Q: Which part of the target does this binder cover?

A: The target is a DUF2185 domain-containing protein from Pseudomonadota, and the binder is a nanobody. It lies over a set of strands whose exposed residues include F23, T25, Y39, M49, A59, V61 and C63. Acidic residues sit close by: D41, D43 and D45, then D102, D104 and E108. In the starting design, CDR1 and CDR2 reach F23, M49, N54, S56 and D45, while CDR3 places L100 and F107 over F23, V61 and their neighbors.

Q: Here are the two sequences, each numbered straight along its chain.
Target: MSHSNAFEESAWPFDAAINAASFTTKYVLDGSLPILEVYHDHDGDWQFMCGTTNASADAKVVCLGCMIDCDPTLVQLADLPEGWLAHRESPAQPWARESYEDSDAANEA
Starting binder: QVQLQESGGGLVQPGGSLRLSCAASGDKVRLYSIGWYRQAPGHQRELVAVKIGAVMTSYTESVKGRFTISRDNARKMVYLQMNSLKPEDTAVYYCNAGSLRLIGDEFVEYSYWGQGTQVTVSS

A model of the two together, with the target as the first chain:
């Protein structure tokens, strides 16, 4: 999947390239479930999750620009720092943000 | 070119624990997925655990609740914490990782494998 370079640099608000790989679920792509959880992970990757499944078998790779085309409210999260997530109860509700630790960052003291 | 090197295998008693490590080295290729597979003598290699990005994780049923896959992005390390080990877990364990490249208008996956580390669970 690819995007043209139709966006001006000043119009594209993410640091990641418009054609960067991002991750979502098959249910988001088929339109059956909304995006309710967004992760900007510690590697700089973006993940757009429906909040119902985190199974790897449901994973889909999509370009970042295509995700924004699917849900323009995601531009509100362009400044979400690496290692942070945003979540909402429904598409009509505002995003709530919090940092999260790496999967192994919970090392015992 | 990415090289994966496993460590941490060995002999352990039933009920014991091991932590497998996998060091990734080589070119500046982002690894979007990490996984562990195992192969016992006379069996096909089977998936043990896979993690895609920060949140998408799956385990084969026989290890759920006992094994945990994790990664340390800063150190380019992948781990498999194995608790409550059973003789059935005896196998060679392989680290696997995947990268993505955009070629034309398609994402193409590249897969990398380690050499394997032996885990033996025996009294």
């Amino acid at each position: 999947m690819s995007h043209s370079n139709a966006f001006e640099e000043s119009a594209w608000p993410f640091d990641a390239a418009i054609n960067a790989a991002s991750f979502t679920t098959k249910y988001v792509l088929d339109g059956s479930l909304p995006i309710l959880e967004v992760y900007h992970d510690h590697d700089g990757d973006w993940q757009f999750m429906c909040g119902t499944t985190n199974a790897s078998a449901d994973a889909k790779v999509v370009c970042l620009g295509c995700m924004i085309d699917c849900d323009p409210t995601l531009v509100q999260l362009a400044d979400l720092p690496e290692g942070w997530l945003a979540h909402r109860e429904s598409p009509a509700q505002p995003w709530a943000r919090e940092s999260y630790e790496d999967s192994d960052a919970a090392n015992e003291a | 070119q990415v090289q994966l090197q496993e460590s941490g295998g060995g002999l352990v008693q039933p009920g014991g624990s091991l932590r497998l490590s996998c060091a990734a080295s080589g070119d500046k290729v982002r690894l979007y997925s990490i996984g562990w597979y195992r192969q016992a003598p006379g069996h096909q290699r089977e998936l043990v655990a896979v993690k895609i990005g920060a949140v998408m994780t799956s385990y084969t049923e026989s290890v759920k609740g006992r094994f945990t896959i994790s990664r340390d992005n800063a150190r380019k390390m992948v781990y498999l914490q194995m608790n409550s080990l059973k003789p059935e877990d005896t196998a060679v364990y392989y680290c696997n990782a995947g990268s993505l490249r955009l070629i034309g208008d398609e994402f193409v996956e590249y897969s990398y494998w380690g050499q394997g580390t032996q885990v033996t669970v025996s009294s």

A: Nothing here was measured at a bench: the structures and the effects of every replacement are all computed. The starting binder is the first baseline, and a mutant becomes the new baseline only if it is predicted to bind better.

Q: Start in CDR1, with R30G: keep or toss, binding-wise?

A: Toss; predicted binding worsens. In the baseline, the binder's R30 forms a salt bridge with target D45, and its side chain hydrogen-bonds to the backbone of D43. The model cannot place G30 with confidence. The likely reason is that glycine has no charge to offer an acidic patch. The baseline stays.

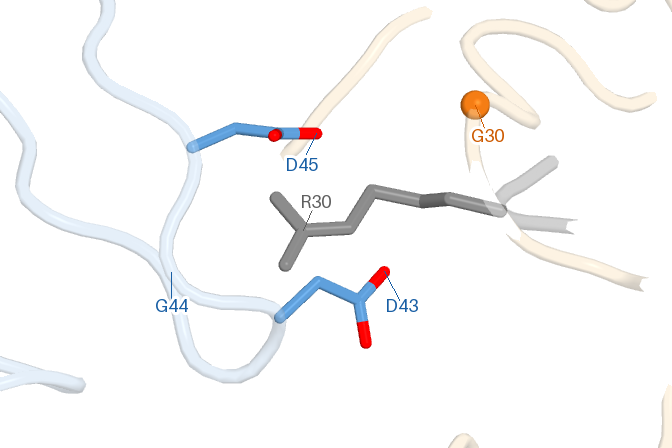
Close-up of R30G near target residues D43, G44 and D45, with the old side chain gray, the new one orange and the target's residues blue. These views use one predicted model apiece and draw its polar contacts as dashes; the text counts only contacts that most of the models share.

Q: Give me a call on L31Q plus V55I, one in CDR1 and one in CDR2: keep, cut, or indifferent?

A: Cut; binding is predicted to worsen by a large margin. L31 has no lasting contact with the target, whereas V55 packs against Y39, M49 and N54. Neither new side chain gets a reliable position in the model, so the contacts do not explain the drop. Isoleucine is only slightly larger than valine and just as greasy, and the two replacements cannot be told apart. The baseline is unchanged.

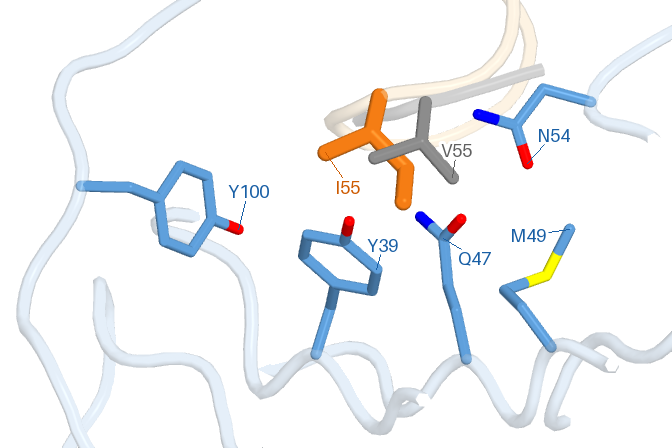
Close-up of V55I, laid onto the earlier design's pose, with target residues Y39, Q47, M49, N54 and Y100.

Q: If V50Y went into CDR2 of the binder, would the complex with the target be more or less stable?

A: About equally stable, by prediction. V50 only grazes target S56, and Y50 does no more. Nearby, the binder's M56 picks up packing on S56 while V55 loses its packing on N54. Perhaps the larger ring simply finds little extra to hold. The baseline stays as it was.

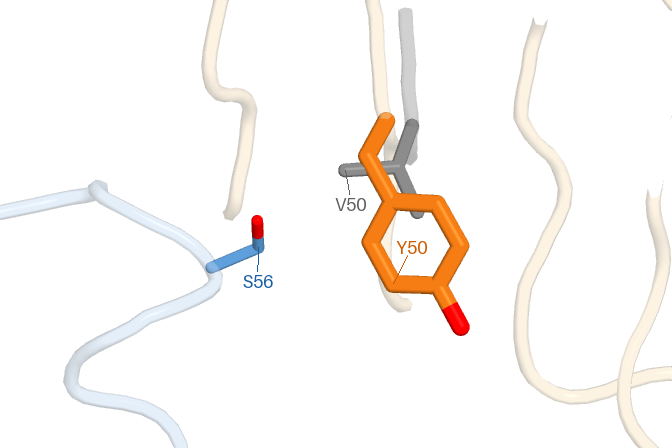
Close-up of V50Y with target residue S56.

Q: True or false: the mutant with A54M in CDR2 and D105H in CDR3 binds the target less tightly than the baseline does.

A: True; it is predicted to bind less tightly. A54 packs on target Y100, and D105 makes only slight contact with M1. The model is unsure where either new side chain goes. Methionine brings bulk but no charge to a spot with D41, D102 and D104 nearby, which may be a poor match, though D105H could share the blame. The baseline holds.

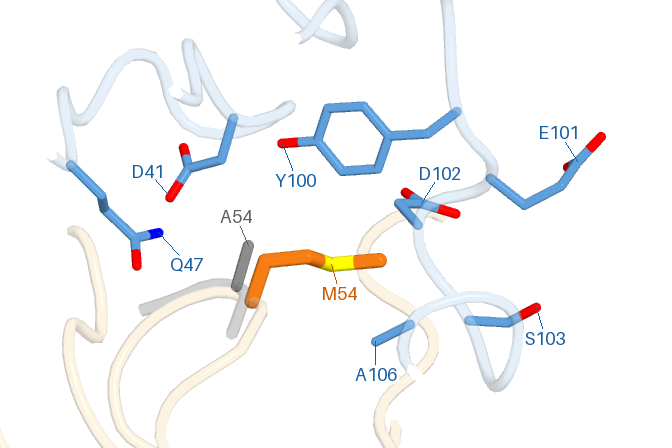
Close-up of A54M with target residues D41, Q47, Y100, E101, D102, S103 and A106.

Q: In what direction, if any, would V55M together with L100I move binding to the target?

A: Downward, according to the predictions. M55 keeps its packing on Y39 and gains Q47, including a hydrogen bond from its own backbone, but it gives up M49 and N54. In CDR3, I100 still packs on V61 but no longer on F23. The binder's A54 also loses Y100. The lost greasy contacts may outweigh the gains, but the pair does not show which replacement costs more. The baseline remains.

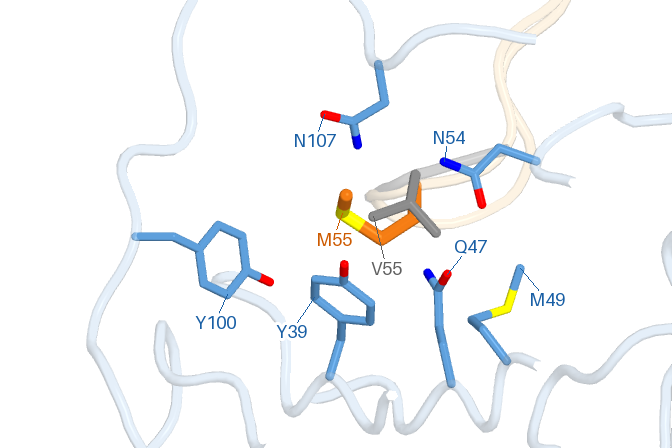
Close-up of V55M with target residues Y39, Q47, M49, N54, Y100 and N107.

Q: G104L puts a greasy side chain into CDR3. Does it weaken binding?

A: No, predicted binding looks unaffected. Neither G104 nor L104 has a steady contact with the target, so the new side chain probably has nothing there to grip. The baseline carries on.

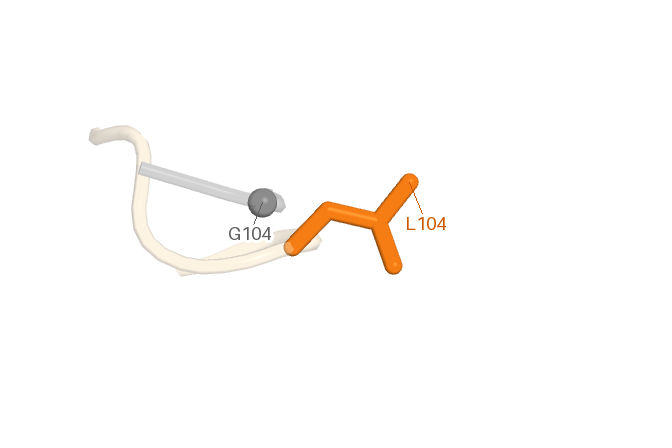
Close-up of G104L, where no target residue is close enough to be drawn.

Q: Two CDR2 replacements at once, A54K and M56F: keep or toss, binding-wise?

A: Keep; predicted binding improves greatly. A54 had packed on Y100. K54 instead packs on D41 and forms salt bridges with D102 and D104. F56 retains M56's contacts with M49, N54 and A59, and swaps F23 for T25 and S56. Alongside them, I52 gains A59 and V55 gains Q47, while S70 loses D104 and L100 loses F23. A positive charge among acids is a plausible source of the gain, but F56 arrived with it and the credit cannot be divided. This mutant is the new baseline.

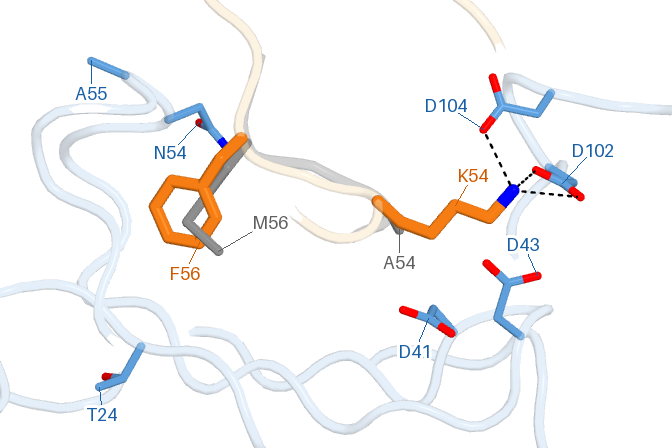
Close-up of A54K and M56F with target residues T24, D41, D43, N54, A55, D102 and D104.

Q: Give me a call on K54N plus F56L, at those same two positions: keep, cut, or indifferent?

A: Cut; binding is predicted to worsen by a large margin. K54 had its salt bridges with D102 and D104, and F56 packed on T25, M49, N54, S56 and A59. The model gives neither N54 nor L56 a dependable position. Asparagine carries no charge to answer the acids, and leucine lacks the aromatic ring; either change, or both, could be responsible. The baseline keeps K54 and F56.

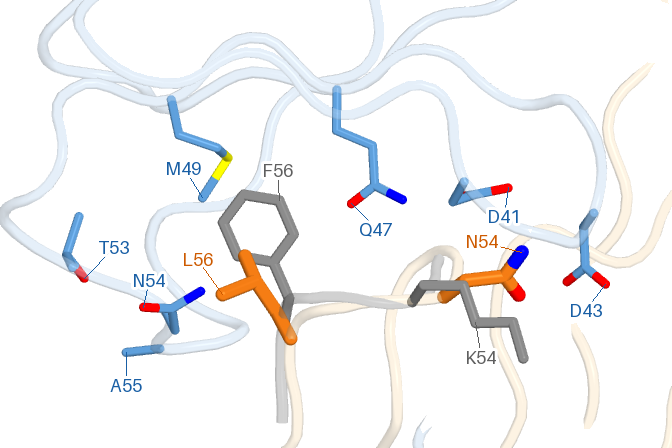
Close-up of K54N and F56L, laid onto the earlier design's pose, with target residues D41, D43, Q47, M49, T53, N54 and A55.

Q: If R30K went into the binder, would the complex with the target be more or less stable?

A: About equally stable, as predicted. K30 forms the same salt bridge with target D45 that R30 does, which suggests that the positive charge is what counts here. One small blemish appears elsewhere: the binder's D72 now sits near target E108, like charge facing like. The baseline keeps R30.

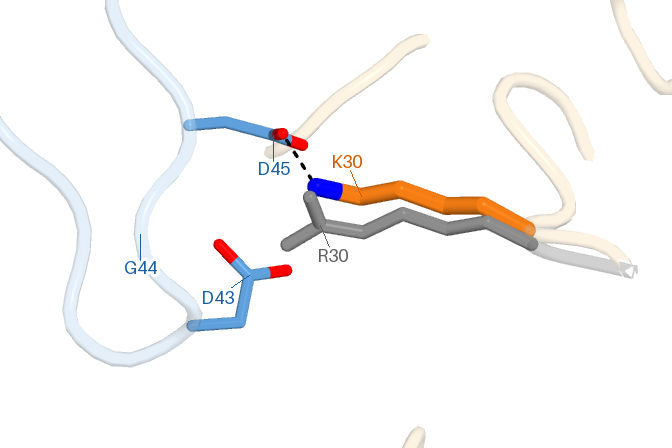
Close-up of R30K with target residues D43, G44 and D45.

Q: True or false: the G53L mutant, changed in CDR2, binds the target less tightly than the baseline does.

A: False; it is predicted to bind more tightly. G53 only brushes F23, while L53 packs on F23, D45 and Q47. V50 also gains packing on S56 and a hydrogen bond to it from its own backbone, and K54 adds a salt bridge with D43. Against that, I52 loses A59 and S58 loses a hydrogen bond to S56. The likeliest reason is that leucine gives F23 a greasy partner that glycine cannot. L53 joins the baseline.

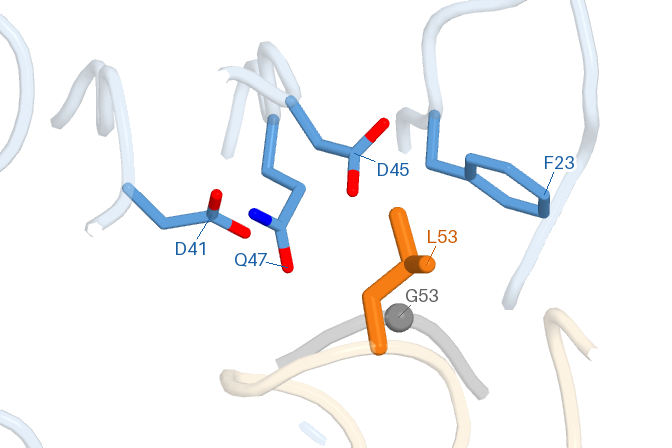
Close-up of G53L with target residues F23, D41, D45 and Q47.

Q: In what direction, if any, would F107M in CDR3 move binding to the target?

A: Downward, and by a large margin in the predictions. F107 packs on A21, V61 and C63; M107 keeps only A21. Near S56, S58 gains a hydrogen bond while V50 loses one. Methionine is greasy too, so the flat aromatic ring itself may matter on this patch. The baseline retains F107.

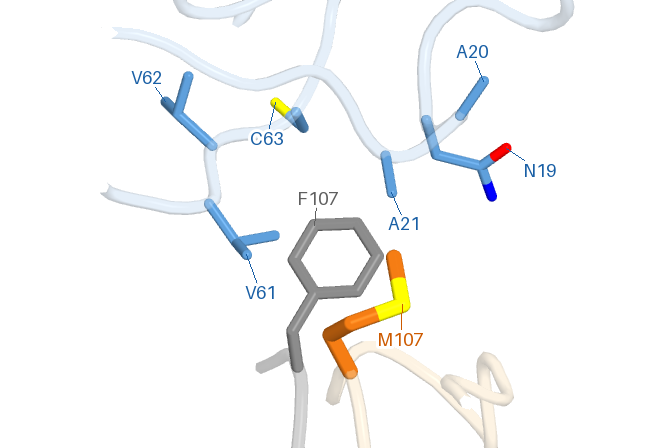
Close-up of F107M with target residues N19, A20, A21, V61, V62 and C63.

Q: Y32F in CDR1 comes with L53N in CDR2. Does the pair weaken binding?

A: Yes, it is predicted to. F32 still packs on F23, as Y32 did. N53 touches the same F23, D45 and Q47 as L53 and even adds a hydrogen bond to D45. Meanwhile V50 loses its contacts with S56, though S58 gains a hydrogen bond there. A polar side chain may suit F23 less well than leucine, but the loss cannot be pinned on one replacement. The baseline stands.

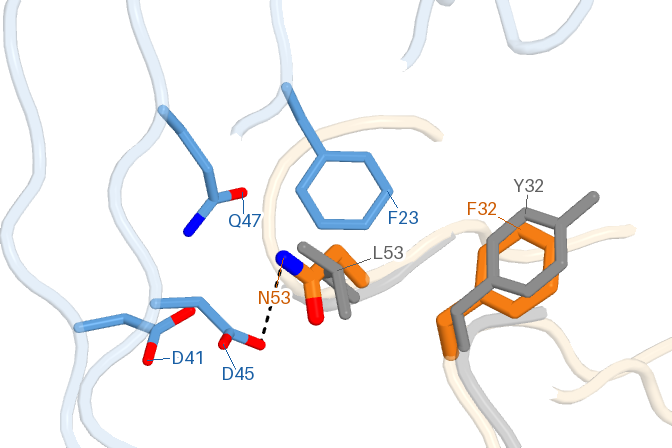
Close-up of Y32F and L53N with target residues F23, D41, D45 and Q47.

Q: Y32L and K51N, in CDR1 and CDR2: keep or toss, binding-wise?

A: Toss; predicted binding worsens greatly. Y32 packs on F23, while K51 comes only marginally near S56, S103 and D104. Neither L32 nor N51 is placed with confidence. Losing the aromatic ring beside F23 may hurt, as may losing a positive charge near D104; this mutant cannot separate them. The baseline is untouched.

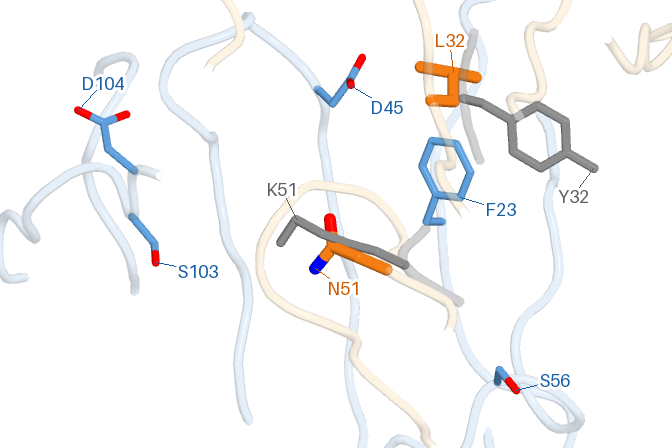
Close-up of Y32L and K51N with target residues F23, D45, S56, S103 and D104.

Q: Give me a call on I52P in CDR2: keep, cut, or indifferent?

A: Cut; binding is predicted to worsen by a large margin. I52 packs on F23 and S56, and the model has no trustworthy placement for P52. Proline is rigid, so it may disturb the shape of a loop that makes many of the contacts. The baseline keeps I52.

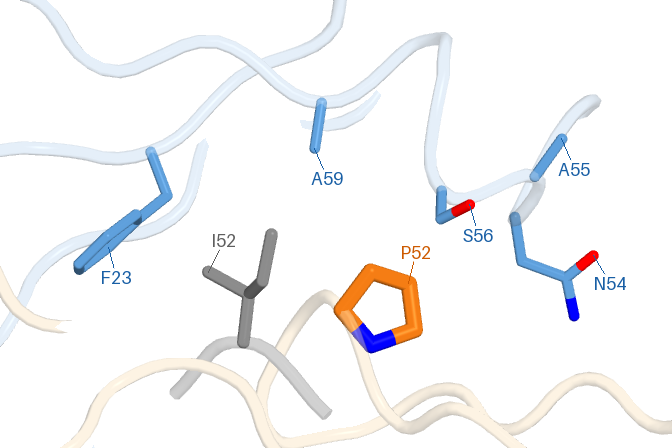
Close-up of I52P with target residues F23, N54, A55, S56 and A59.

Q: If V50Q went into the binder, would the complex with the target be more or less stable?

A: More stable, the predictions say. V50 packs on S56 and hydrogen-bonds to it through its backbone. Q50 keeps the packing and still has a hydrogen bond to S56, and S58 gains one to the same residue. A polar side chain probably suits the serine better than valine does. Q50 enters the baseline.

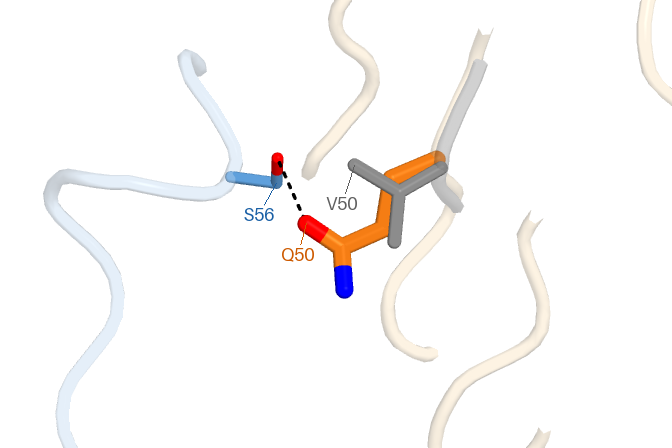
Close-up of V50Q with target residue S56.

Q: True or false: the mutant with Y32G in CDR1 and E109V in CDR3 binds the target less tightly than the baseline does.

A: True; it is predicted to bind far less tightly. Y32's packing on F23 disappears with G32, and E109's slight contact with V61 goes as well. F107 gains V62, evidently not enough to compensate. The missing ring is the likelier cause, since E109 contributed little, but the two were changed together. The baseline stays put.

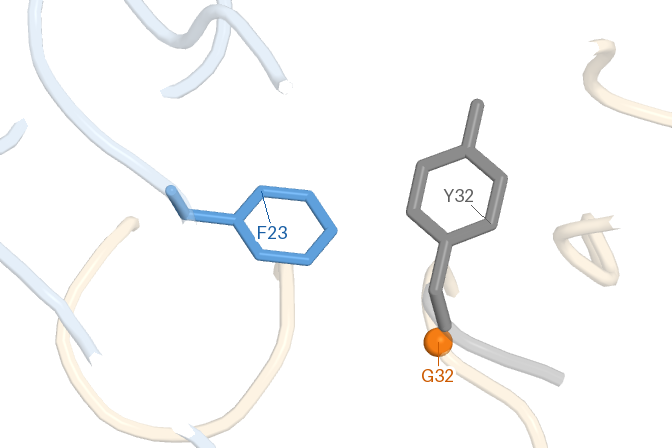
Close-up of Y32G with target residue F23.

Q: In what direction, if any, would F107A move binding to the target?

A: Downward, by a large predicted margin. F107's packing on A21, V61 and C63 vanishes, and L102 loses N19 too. Alanine is probably too small to cover this greasy patch. The baseline keeps F107.

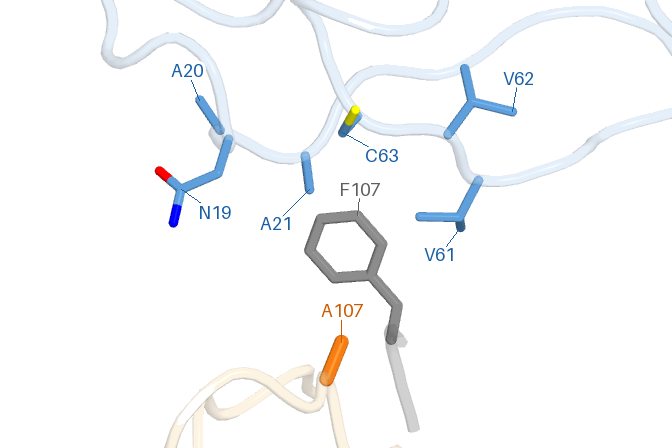
Close-up of F107A with target residues N19, A20, A21, V61, V62 and C63.

Q: Which design comes out best overall?

A: The baseline carrying V50Q, G53L, A54K and M56F, which is predicted to bind far better than the starting binder.
Best design: QVQLQESGGGLVQPGGSLRLSCAASGDKVRLYSIGWYRQAPGHQRELVAQKILKVFTSYTESVKGRFTISRDNARKMVYLQMNSLKPEDTAVYYCNAGSLRLIGDEFVEYSYWGQGTQVTVSS

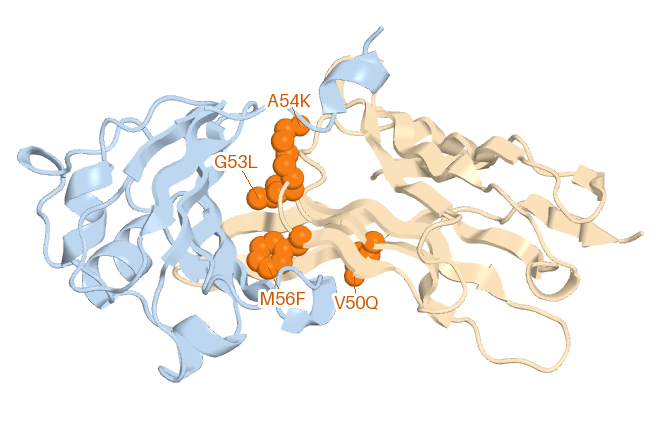
The whole final complex, with the target pale blue, the binder pale orange and the side chains that differ from the start shown as orange spheres.

Q: So what does this target want from a binder?

A: The predictions favor an aromatic anchor in CDR3, positive charge facing the acids, and a well-fitted CDR2. Position 107 gives the clearest lesson: phenylalanine over A21, V61 and C63 is strongly preferred, and methionine and alanine each fail alone. At 30, a positive charge near D45 is favored; arginine and lysine rank alike, and glycine falls behind.

In CDR2, leucine at 53 is favored over glycine, and glutamine at 50 over valine, while tyrosine at 50, tried in the starting design, changed nothing. Isoleucine at 52 should stay, and proline there is best avoided. Lysine at 54, among D41, D43, D102 and D104, and phenylalanine at 56 look valuable together, but their shares are unknown. Valine at 55 seems worth keeping, though isoleucine and methionine were tried only alongside other replacements.

At 32, an aromatic residue against F23 looks wise: leucine and glycine both appeared in much weaker pairs, and phenylalanine kept the contact in a pair that still lost ground. Position 104 touches nothing, so effort there is unlikely to pay. Overall, the predictions advise against removing positive charge near the acids, shrinking the ring at 107, or stiffening CDR2 with proline.